Researcher: This site on MoaD, a molybdenum cofactor biosynthesis protein from Halorhodospira halochloris, sets a strongly acidic loop among aromatic and aliphatic side chains. A binder has to cover the greasy parts without stranding carboxylates away from water. Ours is an antibody Fv, numbered sequentially along each chain, with H: and L: marking its heavy and light chains and target residues left unprefixed.

The target sequence is: MSTTKEHIAVYIEFFGAFREYGTGVELSLESGCRAEQVKLALESTIGSGAANLLTHSVLADEEQILGPDWQLDKPAHLAILPPVSGG

The starting design is: VH: QVQLVQSGGEVKKPGASVKVSCKASGYTSTDTTISWVRQAPGQGLEWMGWIIPKVGTTKYAQKVQGRVSMTIDTHTSTANMELRSLRSDDTAVYYCAKKVSDGDSDSEDEHMYVWGQGTTVTVSS VL: DVVMTQSPLSLPVTLGQPASISCRSSQSFLFRDGDTYLSWFQQRPGQSPRRLIYKLDKRFSGVPDRFSGSGSGTDFTLKISRVEAEDVGVYYCMQRYRSLRTFGGGTKVEIK

Predicted complex (target, then binder):
């Protein structure tokens, strides 16, 4: 059995406050990454100034917010959704 | 079986605003989108936007950007779509639609898209 | 913006015969993930629409197996292998690309 993990392309579309960092970004991440690991990689890419915003933000796919059991197993298009102010 | 129940039809004058509500008859996940789609008389479907109830994040179609607001009342689990500065070409049936799941399964085969009954908005002088 | 063009606009069909509806997009939707986010909807007369097909070729629960989707690049097809009376209505393709959605103009299926 191979223990070498492949890297998978993930595009992350930016919403709300994240638009200060552009429209989106493509990341290359290890197979098996969970949503929290994707958020950490995003922080590394856009800068530590986004750490607090990312803590309060969620990742979603084309239909729904990613659940706790989600794992990166194929190329993906995701959205990073900050909380809506006033809420 | 979950149903989406929309508010009743309305007649409005140009320049007014309209608010259409959409409420599920039972539990639905706040993690999945609610989409709003309209259909002018004799015409096809036009996507207006979506909202994710849990976080309140929205995306609007460019044609209605700036005139539309989509919100969720979390206490009543009611989605609202407000369209402002109405024009005669906003006359349409307005639908809400939502992905509904009855369990913890992530299977696409188990998820059903449910549409509301539609709300007729007529804009005339 | 993506434009979705359907053909034909009207499709008279004979009961029991196959029917085919085309949908063409103005832009290619091939993602790096290999998925094509194209759906097909049916709207029977006087009813709200319902989704038949998602992700190009996957049927929702309760959709008869006589409905099938296919295609690649910018060209997509919905097929009905044996048309039944209940299949009368307007059919729409919809492309989901990132956070945006665009419907085609519709194809009216009617019994001749």
């Amino acid at each position: 059995m191979s223990t070498t993990k492949e890297h998978i392309a993930v595009y992350i579309e930016f919403f709300g406050a994240f638009r200060e960092y552009g429209t989106g970004v493509e990341l290359s991440l290890e197979s098996g990454c969970r949503a929290e690991q994707v958020k950490l990689a995003l922080e590394s890419t856009i800068g530590s100034g986004a750490a607090n915003l990312l803590t309060h933000s969620v990742l979603a796919d084309e239909e729904q917010i990613l659940g706790p059991d989600w794992q990166l197993d194929k190329p993906a298009h995701l959205a990073i959704l900050p909380p809506v102010s006033g809420g | 079986q979950v149903q989406l129940v929309q508010s009743g039809g309305e007649v409005k004058k140009p320049g007014a605003s309209v608010k259409v509500s959409c409420k599920a008859s039972g539990y639905t996940s706040t993690d999945t989108t609610i989409s709003w789609v309209r259909q002018a008389p004799g015409q096809g479907l036009e996507w207006m936007g979506w909202i994710i109830p849990k976080v309140g994040t929205t995306k609007y179609a460019q044609k209605v950007q700036g005139r539309v607001s989509m919100t969720i009342d979390t206490h009543t689990s009611t989605a609202n779509m407000e369209l402002r500065s109405l024009r005669s070409d906003d006359t349409a049936v307005y639908y809400c639609a939502k992905k509904v799941s009855d369990g913890d399964s992530d299977s696409e085969d188990e998820h059903m898209y449910v549409w509301g009954q539609g709300t007729t908005v007529t804009v005339s002088s | 913006d993506v434009v979705m063009t359907q053909s034909p606009l009207s499709l008279p069909v004979t009961l029991g015969q196959p029917a085919s509806i085309s949908c063409r997009s103005s832009q290619s939707f091939l993602f790096r993930d290999g998925d094509t986010y194209l759906s097909w909807f049916q709207q029977r007369p006087g009813q709200s629409p319902r989704r038949l097909i998602y992700k190009l070729d996957k049927r929702f629960s309760g959709v008869p197996d006589r409905f099938s989707g296919s295609g690649s690049g910018t060209d997509f097809t919905l097929k009905i292998s044996r048309v039944e009376a209940e299949d009368v209505g307007v059919y729409y393709c919809m492309q989901r690309y990132r956070s945006l959605r665009t419907f085609g103009g519709g194809t009216k299926v009617e019994i001749k």

Modeller: Every structure and binding outcome here is a computed prediction, with no measurement behind it. At the start, both chains meet the acidic loop around Glu62 and Glu63. The heavy chain also covers Phe15, Ile65 and Leu81, and the light chain reaches Tyr11 and His77.

Researcher: Would you keep or drop a variant with H:Val55 to Thr in CDR-H2 and L:Arg98 to Gly in CDR-L3?

Modeller: Either way; predicted binding hardly shifts, so the starting design remains the running best. H:Val55 rests on Ile65, which the more polar threonine only grazes. Glycine gives up the arginine's packing against Tyr11 and His77. L:Arg32 moves onto Tyr11, which may offset some of the loss.

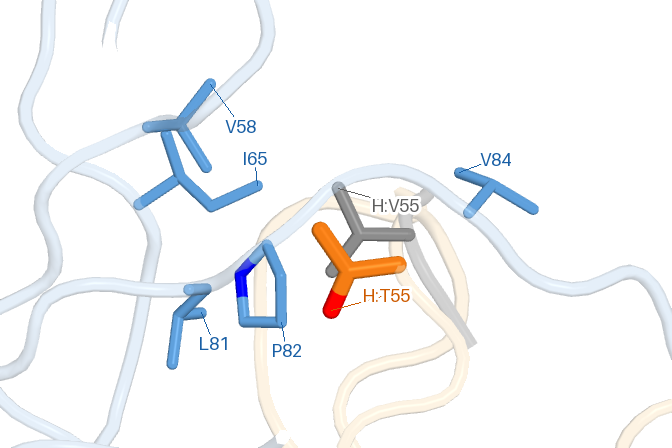
H:Val55 to Thr near Val58, Ile65, Leu81, Pro82 and Val84, with the old side chain gray, the new one orange and target residues blue. Each close-up shows one of several predicted models, with close polar atoms joined by dashes; the description keeps to bonds found in a majority of the models.

Researcher: How does L:Arg98 to Phe alter the way the binder recognises the target?

Modeller: Predicted recognition improves, and this becomes the running best. Phenylalanine lies against Tyr11 and His77 just as arginine does, but an uncharged ring probably suits those aromatic neighbours better and costs less to take out of water. L:Arg32 also gains packing with Tyr11 and Ala76, and H:Val55 with Leu81, while L:Asp33 leaves Pro75.

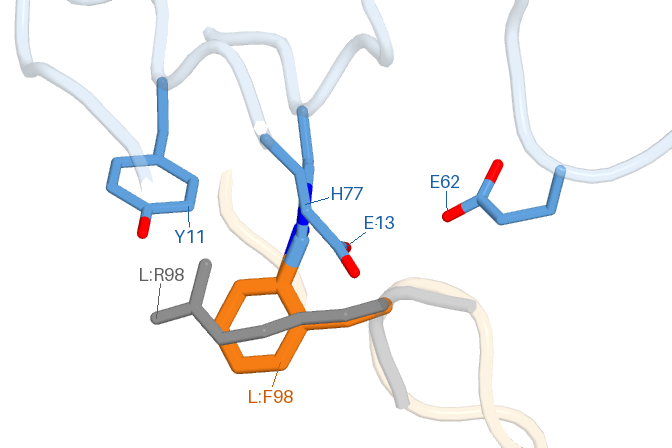
L:Arg98 to Phe, with target residues Tyr11, Glu13, Glu62 and His77.

Researcher: Any binding penalty from H:Glu108 to Ser in CDR-H3 together with L:Ser99 to Lys in CDR-L3?

Modeller: Yes, a predicted penalty. Removing H:Glu108 takes a like charge away from Glu63, which should be welcome. But L:Lys99 trades the serine's hydrogen bond to Glu13 for bonds to Asp61 and Glu62. Meanwhile H:Trp50 loses Phe15, and H:Val55 loses Leu81 and its backbone bond to Val84. The long lysine may be unsettling the fit, though the mutations can't be separated.

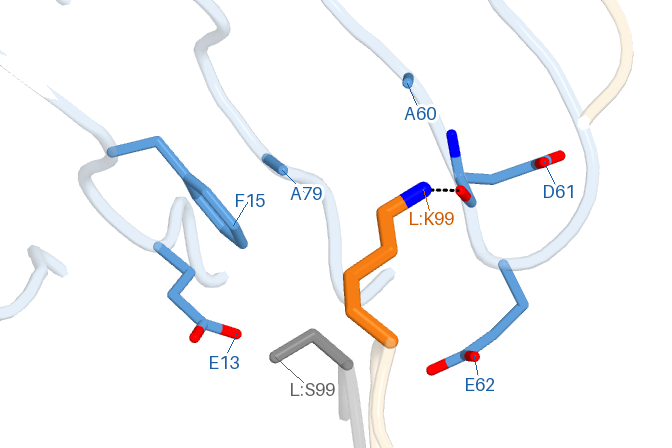
L:Ser99 to Lys, with target residues Glu13, Phe15, Ala60, Asp61, Glu62 and Ala79.

Researcher: Will the target be bound less tightly after L:Phe98 to Tyr?

Modeller: Yes, less tightly in the prediction, so phenylalanine stays. The ring still meets Tyr11 and His77, but L:Arg32 pulls away from Pro75, Ala76 and His77, even as L:Asp33 regains Pro75. The only chemical difference is a hydroxyl, which I suspect is awkward to accommodate here.

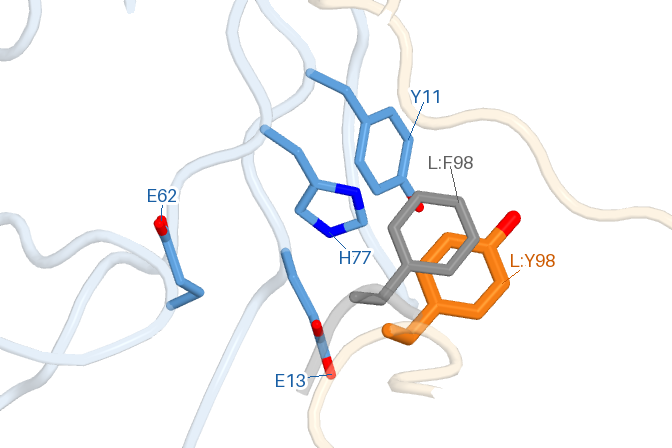
L:Phe98 to Tyr, with target residues Tyr11, Glu13, Glu62 and His77.

Researcher: Keep or drop L:Arg32 to Ser in CDR-L1, paired with L:Arg101 to Ser in CDR-L3?

Modeller: Drop it; predicted binding suffers. L:Arg32 spans Tyr11, Pro75, Ala76 and His77 and forms a salt bridge with Glu26, whereas serine just brushes Pro75. L:Ser101 loses the arginine's hydrogen bond to the Glu62 backbone. L:Arg96 takes that bond over but gives up its salt bridge with Glu63. Both serines seem too short to replace what is removed.

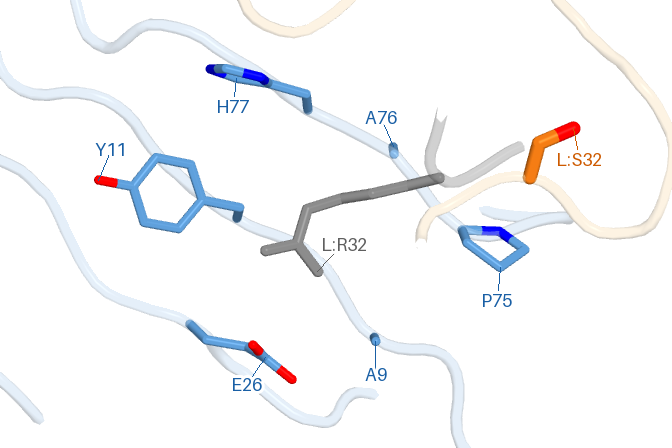
L:Arg32 to Ser, with target residues Ala9, Tyr11, Glu26, Pro75, Ala76 and His77.

Researcher: What happens to recognition with H:Asp31 to Ser and H:Thr33 to Arg, both in CDR-H1?

Modeller: It is predicted to improve, and both mutations join the running best. H:Ser31 keeps the aspartate's packing and backbone bond with Ile65 while shedding a negative charge near an acidic loop. H:Thr33 packs and pairs backbones with Glu63; arginine instead hydrogen-bonds to the backbone of both Asp61 and Glu62, as its broad guanidinium group is well shaped to do. H:Asp102 also settles against Gln64, though H:Lys59 loses a salt bridge with Glu13. Either mutation could contribute.

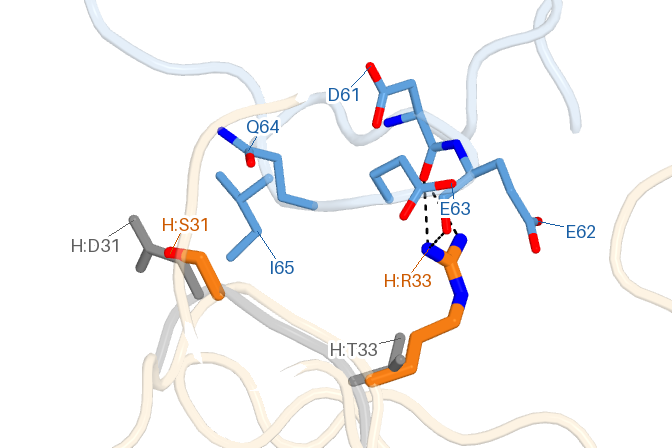
H:Thr33 to Arg and H:Asp31 to Ser, with target residues Asp61, Glu62, Glu63, Gln64 and Ile65.

Researcher: Is there a penalty for H:Asp102 to Phe in CDR-H3 with L:Arg32 to Gly?

Modeller: Yes, the predicted penalty is large. The phenylalanine keeps contact with Gln64 and adds Gly67, but glycine forfeits both the Tyr11 packing and the Glu26 salt bridge. H:Val55 also slips off Ile65. Leaving Tyr11 less covered is a plausible cause, although the new ring may share the blame.

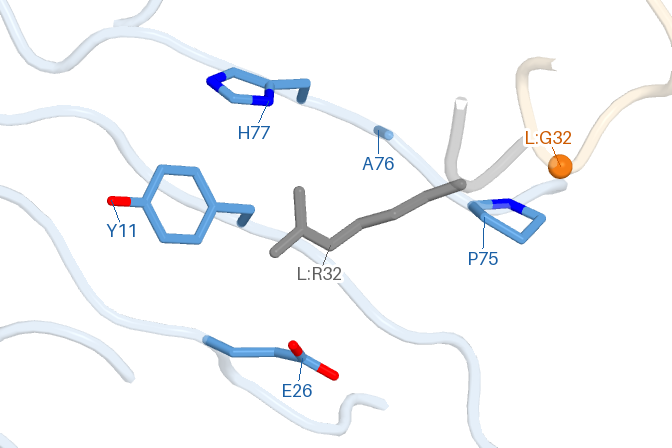
L:Arg32 to Gly, with target residues Tyr11, Glu26, Pro75, Ala76 and His77.

Researcher: Does the hold loosen after H:Gly56 to Arg in CDR-H2 and L:Asp35 to Gly in CDR-L1?

Modeller: Yes, the modelled binding is weaker. Position H:56 only skims Val84 with either residue, and L:Gly35 loses the aspartate's faint contact with Lys74. The light chain even gains contacts with Glu62, Pro75 and Ala76, so the contacts don't explain this result.

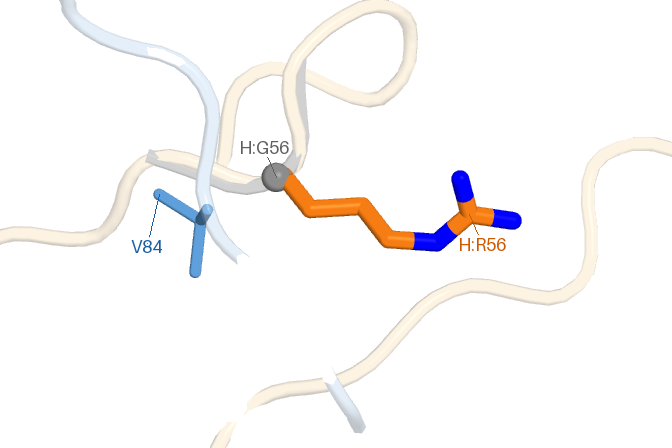
H:Gly56 to Arg beside target residue Val84.

Researcher: Would you keep H:Ile52 to Pro in CDR-H2, combined with H:Gly103 to Ala in CDR-H3?

Modeller: Drop it; predicted binding suffers badly, and no reliable bound arrangement emerges. In the running best, H:Ile52 leans on Ile65 and H:Gly103 makes a backbone hydrogen bond with Gln64. Proline restricts the backbone, and alanine can't comfortably adopt every conformation glycine can. Either might distort its loop, but there are no trustworthy new contacts to tell us.

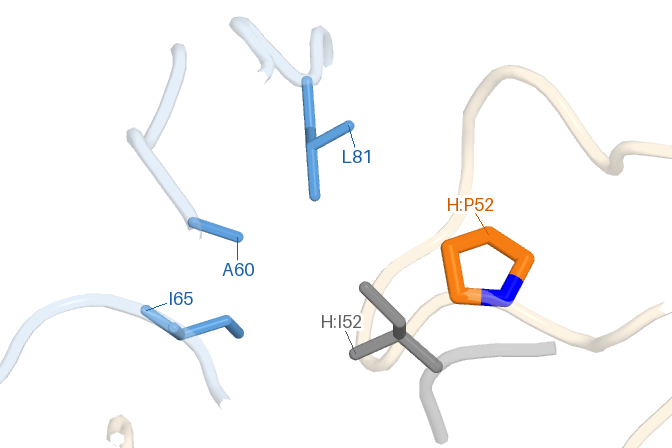
H:Ile52 to Pro, laid onto the earlier design's pose, with target residues Ala60, Ile65 and Leu81.

Researcher: How does H:Lys99 to Pro, at the base of CDR-H3, affect recognition?

Modeller: Predicted recognition worsens. The lysine forms a salt bridge with Glu63, while proline makes no lasting contact with the target. H:Asp102 also loses Gln64, and a new salt bridge between H:Lys59 and Glu13 doesn't make up the difference. The lost charge and a stiffer backbone could both matter.

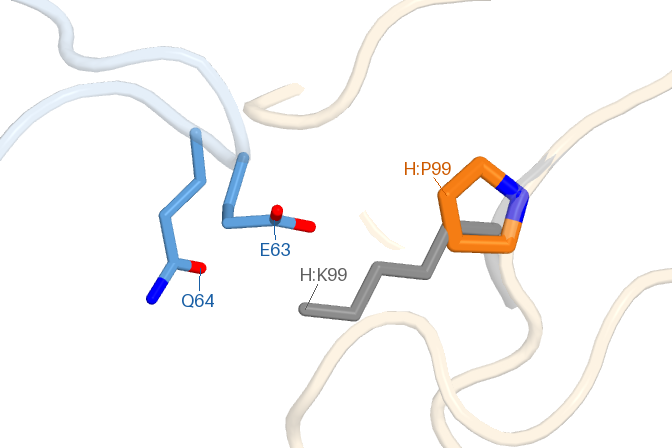
H:Lys99 to Pro, with target residues Glu63 and Gln64.

Researcher: Any cost to H:Ser31 to Val with H:Arg33 to Lys?

Modeller: Yes, a heavy one in the prediction. Valine retains both interactions with Ile65 and adds Gln64, which H:Asp102 now loses. Lysine keeps the bond to the Glu62 backbone but misses Asp61. That suggests arginine's shape matters beyond its charge, though the branched valine may also crowd the loop.

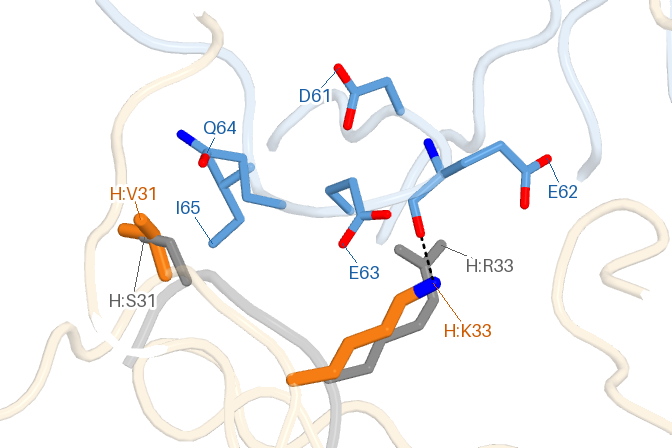
H:Ser31 to Val and H:Arg33 to Lys, with target residues Asp61, Glu62, Glu63, Gln64 and Ile65.

Researcher: Is the target held less tightly after H:Val55 to Asp and L:Ser99 to Arg?

Modeller: Yes, far less tightly by prediction, with no dependable placement on the target. Aspartate would put a charge where valine nestles against Ile65 and Leu81. Arginine would need much more room than the serine that hydrogen-bonds to Glu13. Both are plausible faults, and this variant can't distinguish them.

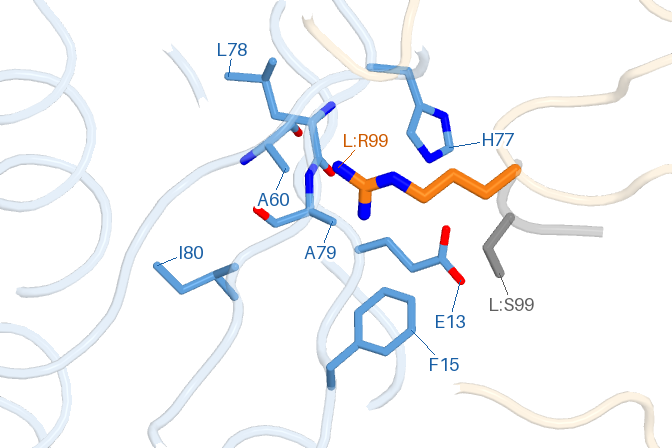
L:Ser99 to Arg, laid onto the earlier design's pose, with target residues Glu13, Phe15, Ala60, His77, Leu78, Ala79 and Ile80.

Researcher: Keep or drop H:Gly56 to Leu with H:Asp102 to Lys?

Modeller: Drop it; computed binding suffers. Leucine turns a glancing contact with Val84 into real packing, but H:Lys102 finds no steady partner where aspartate rests on Gln64. H:Gly103 loses its bond to Gln64 too. Loosening CDR-H3 may outweigh the added packing, or position H:56 may need glycine's flexibility.

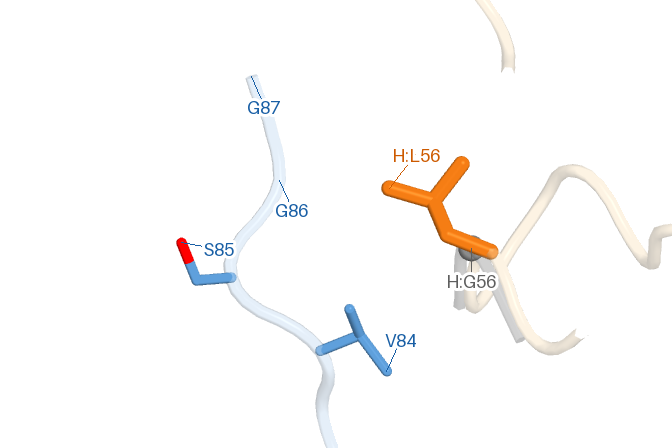
H:Gly56 to Leu, with target residues Val84, Ser85, Gly86 and Gly87.

Researcher: How does recognition change with H:Arg33 to Asn and, in CDR-L1, L:Asp33 to Ile?

Modeller: It is predicted to worsen. Asparagine loses the bonds to the Asp61 and Glu62 backbone, presumably for lack of reach. L:Asp33 sits loosely by Lys74 and Pro75, and isoleucine merely brushes Pro75. L:Arg32 also loses Tyr11 and Glu26, so the damage shows in both chains.

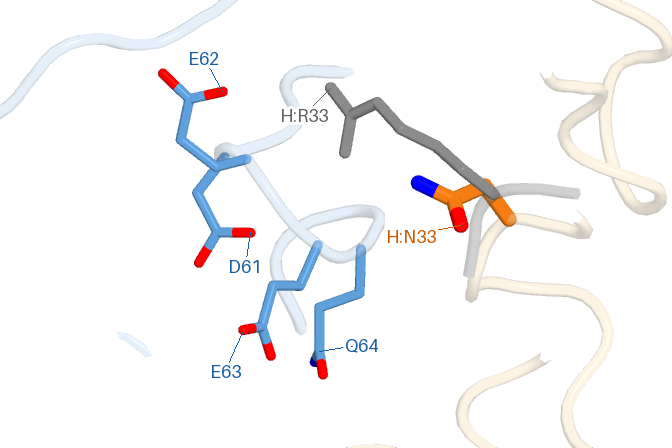
H:Arg33 to Asn, with target residues Asp61, Glu62, Glu63 and Gln64.

Researcher: Any binding penalty from L:Arg32 to Leu together with L:Arg96 to Val in CDR-L3?

Modeller: None; it's a predicted bonus, and this becomes the running best. Two salt bridges go, L:Arg32 with Glu26 and L:Arg96 with Glu62, which valine only grazes. In exchange, leucine keeps Tyr11 and spreads over Ala9, Val10, Pro75 and Ala76. L:Phe29 gains His77, and H:Val55 recovers its backbone bond to Val84. Filling that largely nonpolar patch, as serine and glycine cannot, is probably worth more than the salt bridges, although the valine's share is unknown.

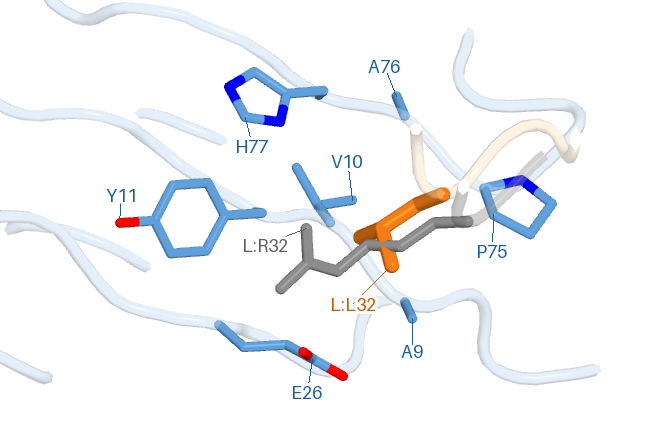
L:Arg32 to Leu, with target residues Ala9, Val10, Tyr11, Glu26, Pro75, Ala76 and His77.

Researcher: On this new background, will the target be bound less tightly after H:Lys99 to Pro?

Modeller: Yes, predicted binding weakens again. Proline loses the Glu63 salt bridge and finds no replacement. H:Asp102 and H:Gly103 both let go of Gln64, and H:Tyr113 loses its hydrogen bond to Glu63. The lysine appears to help hold CDR-H3 against the acidic loop.

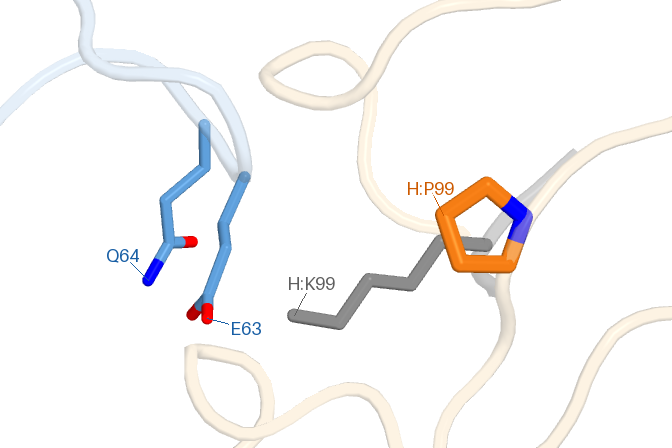
H:Lys99 to Pro, with target residues Glu63 and Gln64.

Researcher: Which design comes out best overall?

Modeller: The one carrying H:Asp31 to Ser, H:Thr33 to Arg, L:Arg32 to Leu, L:Arg96 to Val and L:Arg98 to Phe. It is predicted to bind far better than the start, with a confidently modelled interface.

Its sequence is: VH: QVQLVQSGGEVKKPGASVKVSCKASGYTSTSTRISWVRQAPGQGLEWMGWIIPKVGTTKYAQKVQGRVSMTIDTHTSTANMELRSLRSDDTAVYYCAKKVSDGDSDSEDEHMYVWGQGTTVTVSS VL: DVVMTQSPLSLPVTLGQPASISCRSSQSFLFLDGDTYLSWFQQRPGQSPRRLIYKLDKRFSGVPDRFSGSGSGTDFTLKISRVEAEDVGVYYCMQVYFSLRTFGGGTKVEIK

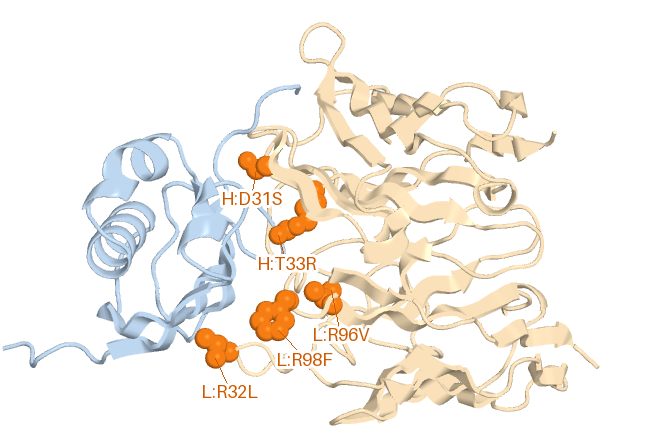
The whole final complex, with the target pale blue, the binder pale orange and side chains that differ from the start as orange spheres.

Researcher: So what does this target want from a binder?

Modeller: The predictions favor precisely placed polar groups at the acidic loop and nonpolar cover on either side. At the loop, that means H:Arg33 reaching the Asp61 and Glu62 backbone, H:Lys99 and H:Tyr113 meeting Glu63, and L:Arg101 pairing with Glu62, while H:Asp102 and H:Gly103 hold Gln64. On one side, they favor aliphatic L:Leu32 and aromatic L:Phe98 over the patch around Tyr11 and His77. On the other, H:Trp50, H:Ile52 and H:Val55 cover Phe15, Ile65 and Leu81. Small serines suit H:31, against Ile65, and L:99, bonded to Glu13.

The clearest things to avoid are proline at H:99 and a ring hydroxyl at L:98. Paired mutations also caution against tiny residues at L:32, long basic ones at L:99, charge at H:55, proline at H:52, and replacing H:Arg33, H:Gly56 or H:Gly103. Acidic as the site is, the predictions favor positive charge where it has a well-placed partner, and a hydrophobic side chain where the surface beneath is nonpolar.